Student: The target is a prepilin-type cleavage/methylation domain-containing protein from Vibrio. Its site mixes greasy and aromatic side chains with hydroxyls and strand backbone. How does a binder cover the first kind without leaving the second short of hydrogen-bond partners?

The target sequence is: MKTLLSVFLFTVSFQTFAIENWTGEVKWVNVDENGSAYIFIDNPRSGPKSNFTCGNHNIVYLGTKNRPANSAFLSQALMVYTTGNTIRFGIRGNGDSCEATYISAR

The starting minibinder, 77 residues long, is: SDEARERFLAALEDPEASEDEAMSALERALAARIRDDDDDDDDDDRRRRLLSALRSQRSAIRSSIRSYRSAIRSSAQ

Tutor: It has to match each patch in both shape and polarity. Here the binder's first helix rests on target T83, its second on target W28, Y81 and T82, and its third spans the target strand around V29 and the target helix from S71 to M79. All the structures and effects we discuss come from computation, not from experiment.

Student: The first round swaps L to V at position 30 and D to M at position 37 of the binder. What happens?

Tutor: The pair is predicted to bind much more weakly. Binder L30 lies against target Y81, which the shorter V only grazes. M37 still meets target W28 but loses the packing and hydrogen bond that D37 has with Y81. Binder R46 also loses its hydrogen bonds to target V29 and Y81. A polar network seems to unravel, though neither swap can be blamed alone.

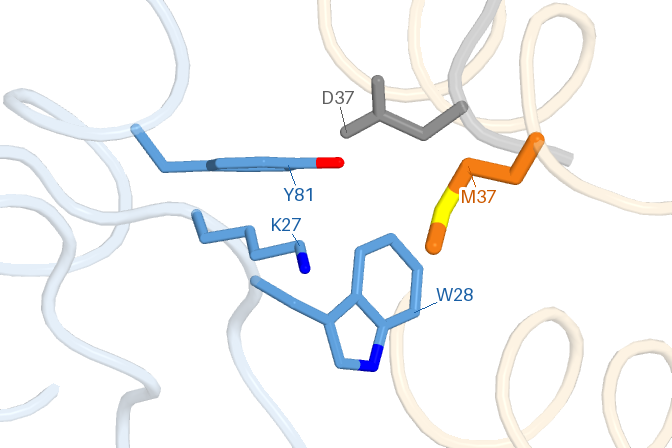
D to M at position 37 is shown with the old side chain in gray, the new one in orange, and target K27, W28 and Y81 in blue. Throughout, dashed lines are the polar contacts of just the one model drawn; the text counts only contacts that most of the models share.

Student: What about A to S at position 60 with Y to K at position 68?

Tutor: That is predicted to bind more tightly, and it becomes the working design. Position 60 trades contact with target S71 for a hydrogen bond to target S75. K68 stays against target M79 and bonds to the backbone of target A105, where Y68 engages R106. Binder S64 also gains contact with M79. The new polar pairings may help, but their shares cannot be separated.

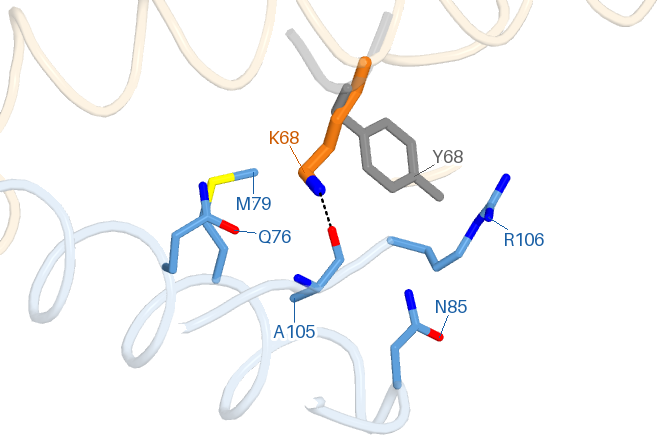
Y to K at position 68 is shown near target M79, A105 and R106.

Student: And D to Q at position 37 with R to L at position 46?

Tutor: Together they are computed to be unfavorable. Q37 keeps the contacts of D37, whereas L46 only brushes target W28 and cannot form arginine's hydrogen bonds to target Y81 and the V29 backbone. That makes position 46 the likelier cause.

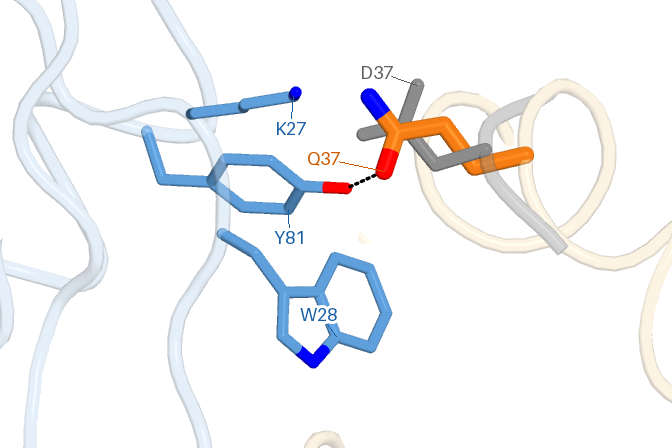
D to Q at position 37 appears beside target K27, W28 and Y81.

Student: How about R to L at position 5 and I to V at position 61?

Tutor: Predicted binding is about the same, so neither is kept. L5 rests on target T83 as R5 does, and V61 still reaches target S75. These contacts appear undemanding.

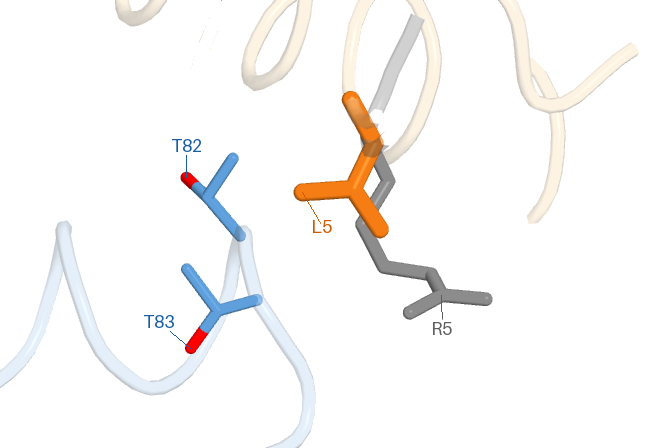
R to L at position 5 is drawn with target T82 and T83.

Student: What does L to W at position 50 do?

Tutor: It is predicted to diminish binding sharply. Binder L50 fits against V29 and V31 on the target strand, and with W there is no reliable placement of the binder. The double ring may be too bulky, but there are no new contacts to confirm that.

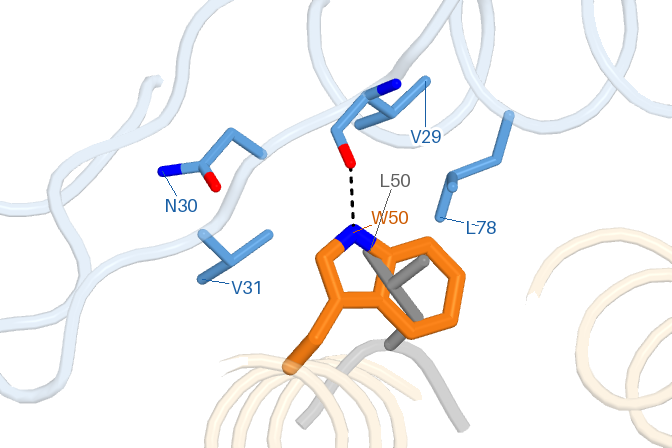
L to W at position 50 is shown among target V29, N30, V31 and L78.

Student: And R to Y at position 46?

Tutor: The design is predicted to bind more weakly. Y46 preserves the contact with target W28 and the bond to the target V29 backbone, but not the bond to target Y81. Binder D37 also stops packing against Y81. Arginine's branched tip can donate to several partners, which a single hydroxyl apparently cannot match.

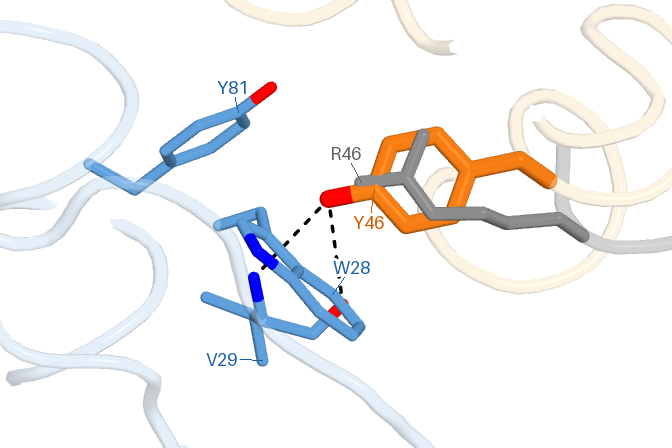
R to Y at position 46 appears with target W28, V29 and Y81.

Student: What if I to V at position 61 is made alone?

Tutor: It is computed to be roughly neutral. Either residue touches target S75. Elsewhere, target M79 gains binder F8 and loses binder S64 and K68, while K68 bonds to the target R106 backbone. The extra methyl group seems to matter little, and I61 stays.

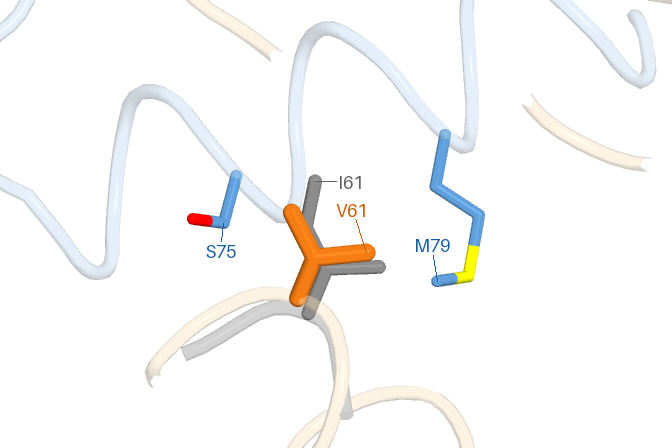
I to V at position 61 is drawn beside target S75 and M79.

Student: How does S to H at position 64 fare?

Tutor: Predicted binding hardly moves. Binder S64 hydrogen-bonds to target Q76, while H64 leans on it instead, and both touch target M79. Binder K68 adds a bond to the target R106 backbone. Gains and losses may cancel, and the swap is not adopted.

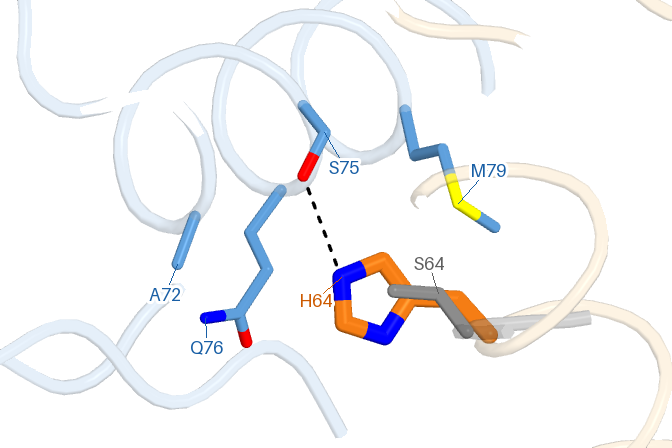
S to H at position 64 is shown with target A72, S75, Q76 and M79.

Student: This round pairs L to I at position 26 with K to R at position 68. What is the outcome?

Tutor: It is computed to be strongly unfavorable. I26 keeps target T82 and adds M79. R68 leaves M79 and moves its backbone bond from target A105 to R106. These modest shifts do not explain so large a drop, and neither swap is tested alone.

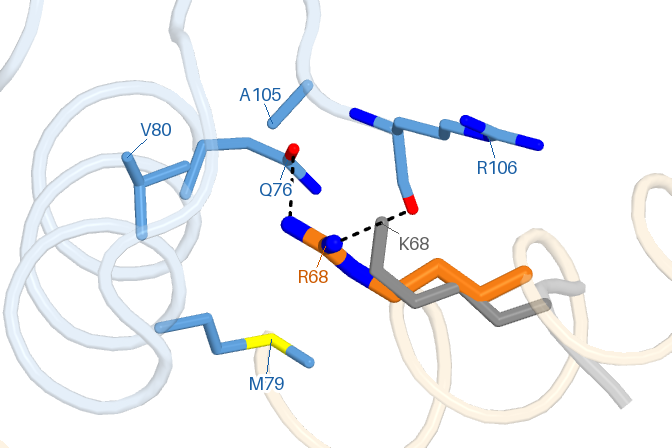
K to R at position 68 appears near target M79, A105 and R106.

Student: What about D to S at position 37 and D to M at position 38?

Tutor: They are predicted to diminish binding. S37 loses target Y81 and scarcely reaches target W28. Position 38, in a binder loop, goes from grazing W28 to having no lasting contact. Binder R46 again loses its bond to Y81, suggesting that D37 helps organize that cluster.

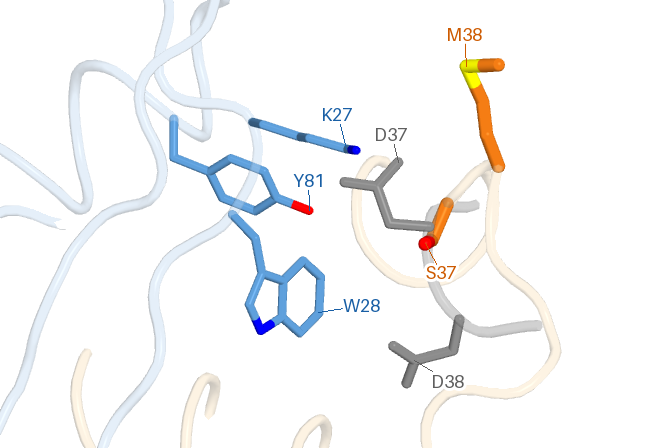
D to S at position 37 and D to M at position 38 are drawn with target K27, W28 and Y81.

Student: And L to M at position 50?

Tutor: That variant is predicted to bind more weakly. M50 holds on to target V29 but exchanges target V31 for Y81. Both side chains are greasy, so leucine's compact, branched shape probably suits this spot better.

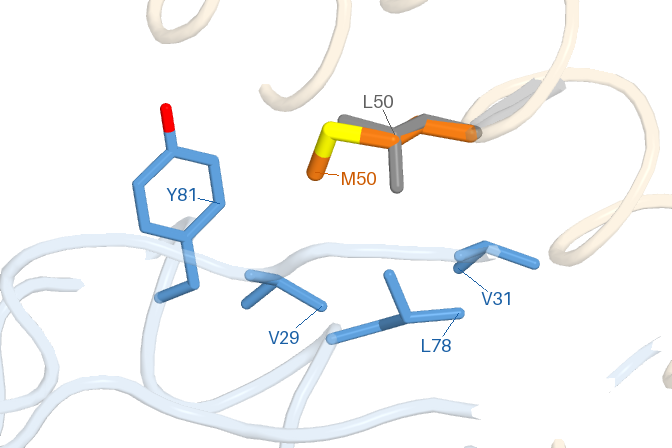
L to M at position 50 is shown among target V29, V31, L78 and Y81.

Student: What comes of I to W at position 34 with Q to Y at position 57?

Tutor: The combination is predicted to bind far more weakly. Binder I34 is at the edge of target Y81, while binder Q57 bonds to target S71 and lies against S71 and L74. The variant has no trustworthy bound arrangement. Crowding by either ring, or loss of the glutamine's bond, is only a guess.

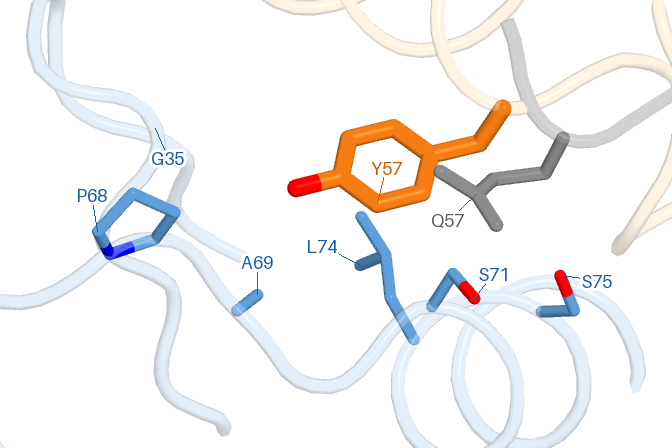
Q to Y at position 57 appears near target S71, L74 and S75.

Student: Suppose R to Y at position 46 comes with S to M at position 60?

Tutor: That is computed to be unfavorable. Of arginine's contacts, Y46 retains only the bond to the target V29 backbone. M60 replaces a hydrogen bond to target S75 with packing on target S71, A72 and S75, and binder Q57 picks up a bond to S75. Since Y46 alone is also unfavorable, the added packing evidently fails to rescue it.

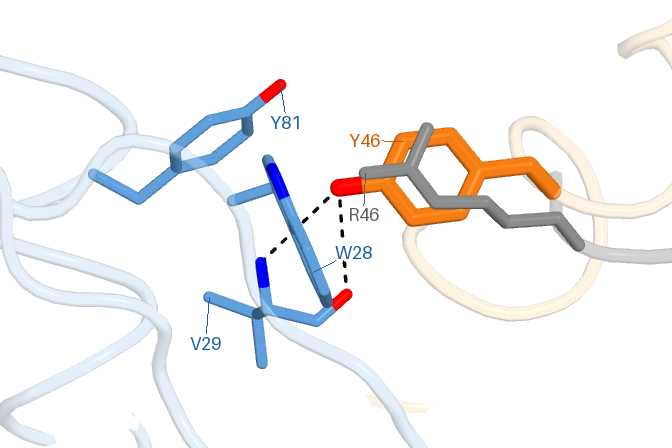
R to Y at position 46 is drawn against target W28, V29 and Y81.

Student: What about R to S at position 5?

Tutor: Binding is predicted to be essentially unchanged, and R5 stays. S5 only skims target T82 and T83, so arginine's packing on T83 probably contributes little.

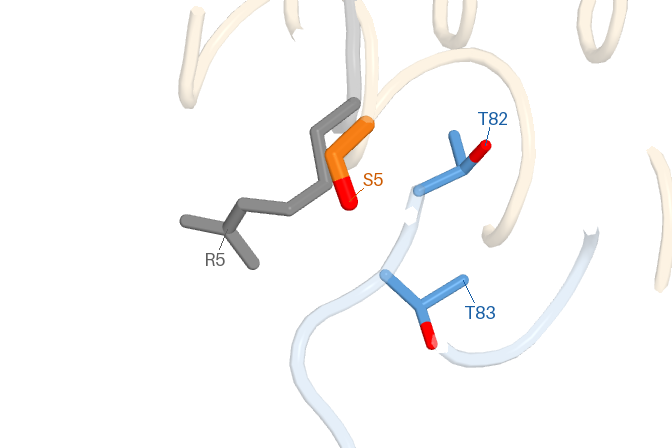
R to S at position 5 is shown beside target T82 and T83.

Student: And L to F at position 26?

Tutor: This swap is predicted to boost binding, and it joins the working design. Binder L26 rests on target T82 alone, whereas F26 spreads over target L78, M79 and T82. The broad ring plausibly covers more of this largely greasy helix face. Binder R49 gains contact with target V31, although binder L50, L54 and S64 lose theirs with target V31, L78 and M79, respectively.

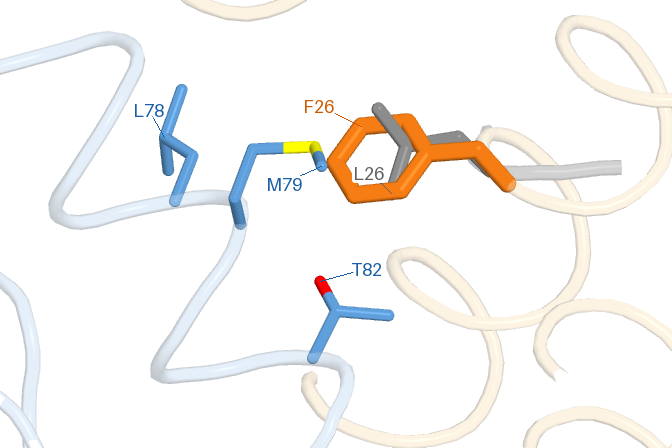
L to F at position 26 appears with target L78, M79 and T82.

Student: How do R to Y at position 5 and R to V at position 33 fare?

Tutor: They are predicted to diminish binding greatly. Y5 keeps target T83 and adds a bond to its backbone. V33 touches target Y81 and T82 but cannot replace the hydrogen bonds from R33 to the backbones of target K27 and Y81. Given how tolerant position 5 is in other rounds, losing R33 is the likelier cause, though it is not isolated.

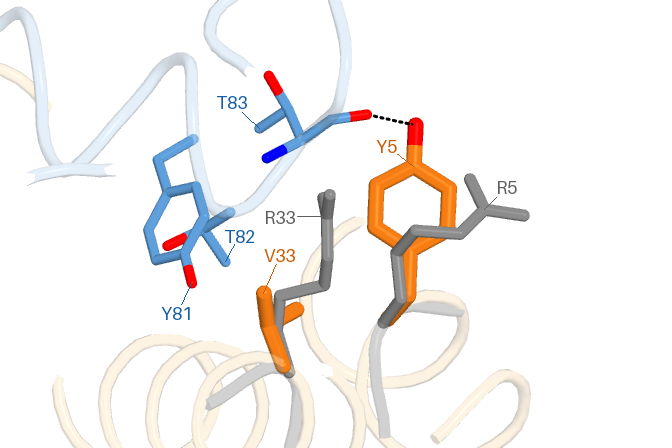
R to V at position 33 and R to Y at position 5 are shown near target Y81, T82 and T83, with the old binder laid onto the new pose.

Student: What about R to F at position 49 with L to W at position 50?

Tutor: The pair is computed to be highly unfavorable. Binder R49 bonds to the target V31 backbone and lies along V31 and D32, while F49 merely grazes V31. W50 loses target V29 and finds no stable partner, and binder R46 loses its bond to target Y81. W50 is very costly alone, so the effect of F49 remains uncertain.

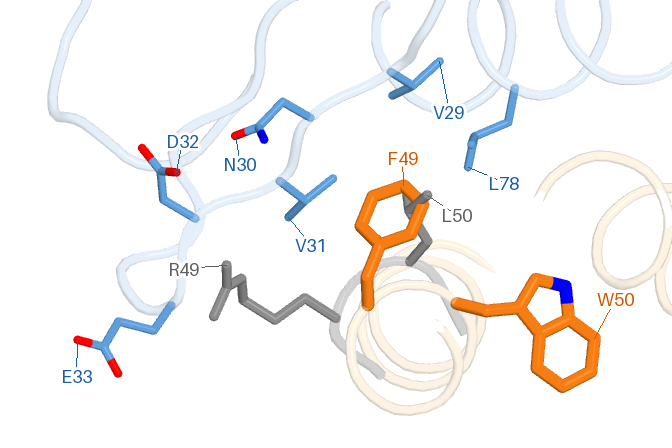
R to F at position 49 and L to W at position 50 are drawn with target V29, V31, D32 and E33.

Student: And R to F at position 46?

Tutor: It is predicted to bind more weakly. F46 lies against target W28 and N30, but its ring offers no hydrogen bond to target V29 or Y81. L, Y and F here all lack the Y81 bond, which suggests that packing cannot stand in for it.

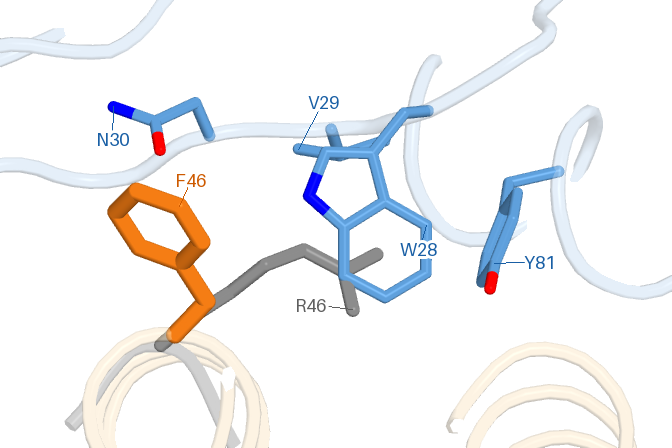
R to F at position 46 appears beside target W28, V29, N30 and Y81.

Student: Which design comes out best overall?

Tutor: The one carrying L to F at position 26, A to S at position 60 and Y to K at position 68. It is predicted to bind more tightly than the start, with a confidently modelled interface.

Its sequence is: SDEARERFLAALEDPEASEDEAMSAFERALAARIRDDDDDDDDDDRRRRLLSALRSQRSSIRSSIRSKRSAIRSSAQ

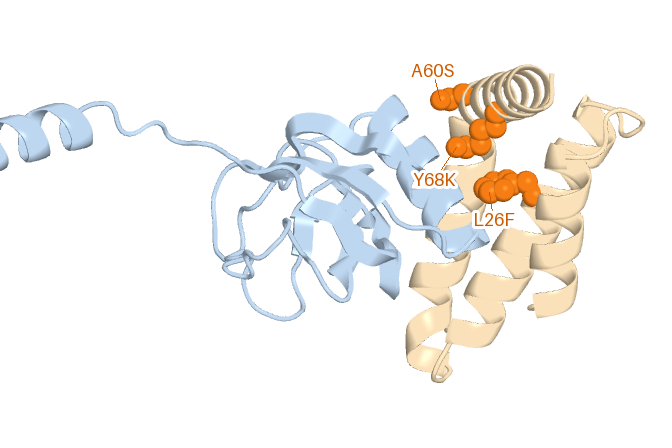
The whole final complex is shown with the target in pale blue, the binder in pale orange, and the side chains that differ from the start as orange spheres.

Student: So what does this target want from a binder?

Tutor: The predictions favor hydrogen-bonding side chains around target Y81 and the nearby strand. Binder D37 and R46 bond to Y81, while binder R33, R46 and R49 reach the target backbone at K27, V29 and V31, respectively. The evidence is most direct for R46. For greasy contacts, they favor F at position 26 over target L78, M79 and T82, and a compact L at position 50 against target V29.

Along the target helix, the favored design keeps binder Q57 bonded to target S71, and it has S60 and K68, supported only as a pair, at target S75 and M79. Binder positions 5, 61 and 64 look tolerant. The predictions argue against W or M at position 50 and against aromatic rings at position 46. Less directly, they warn against trading the hydrogen bonds of binder R33, D37, R49 or Q57 for packing alone.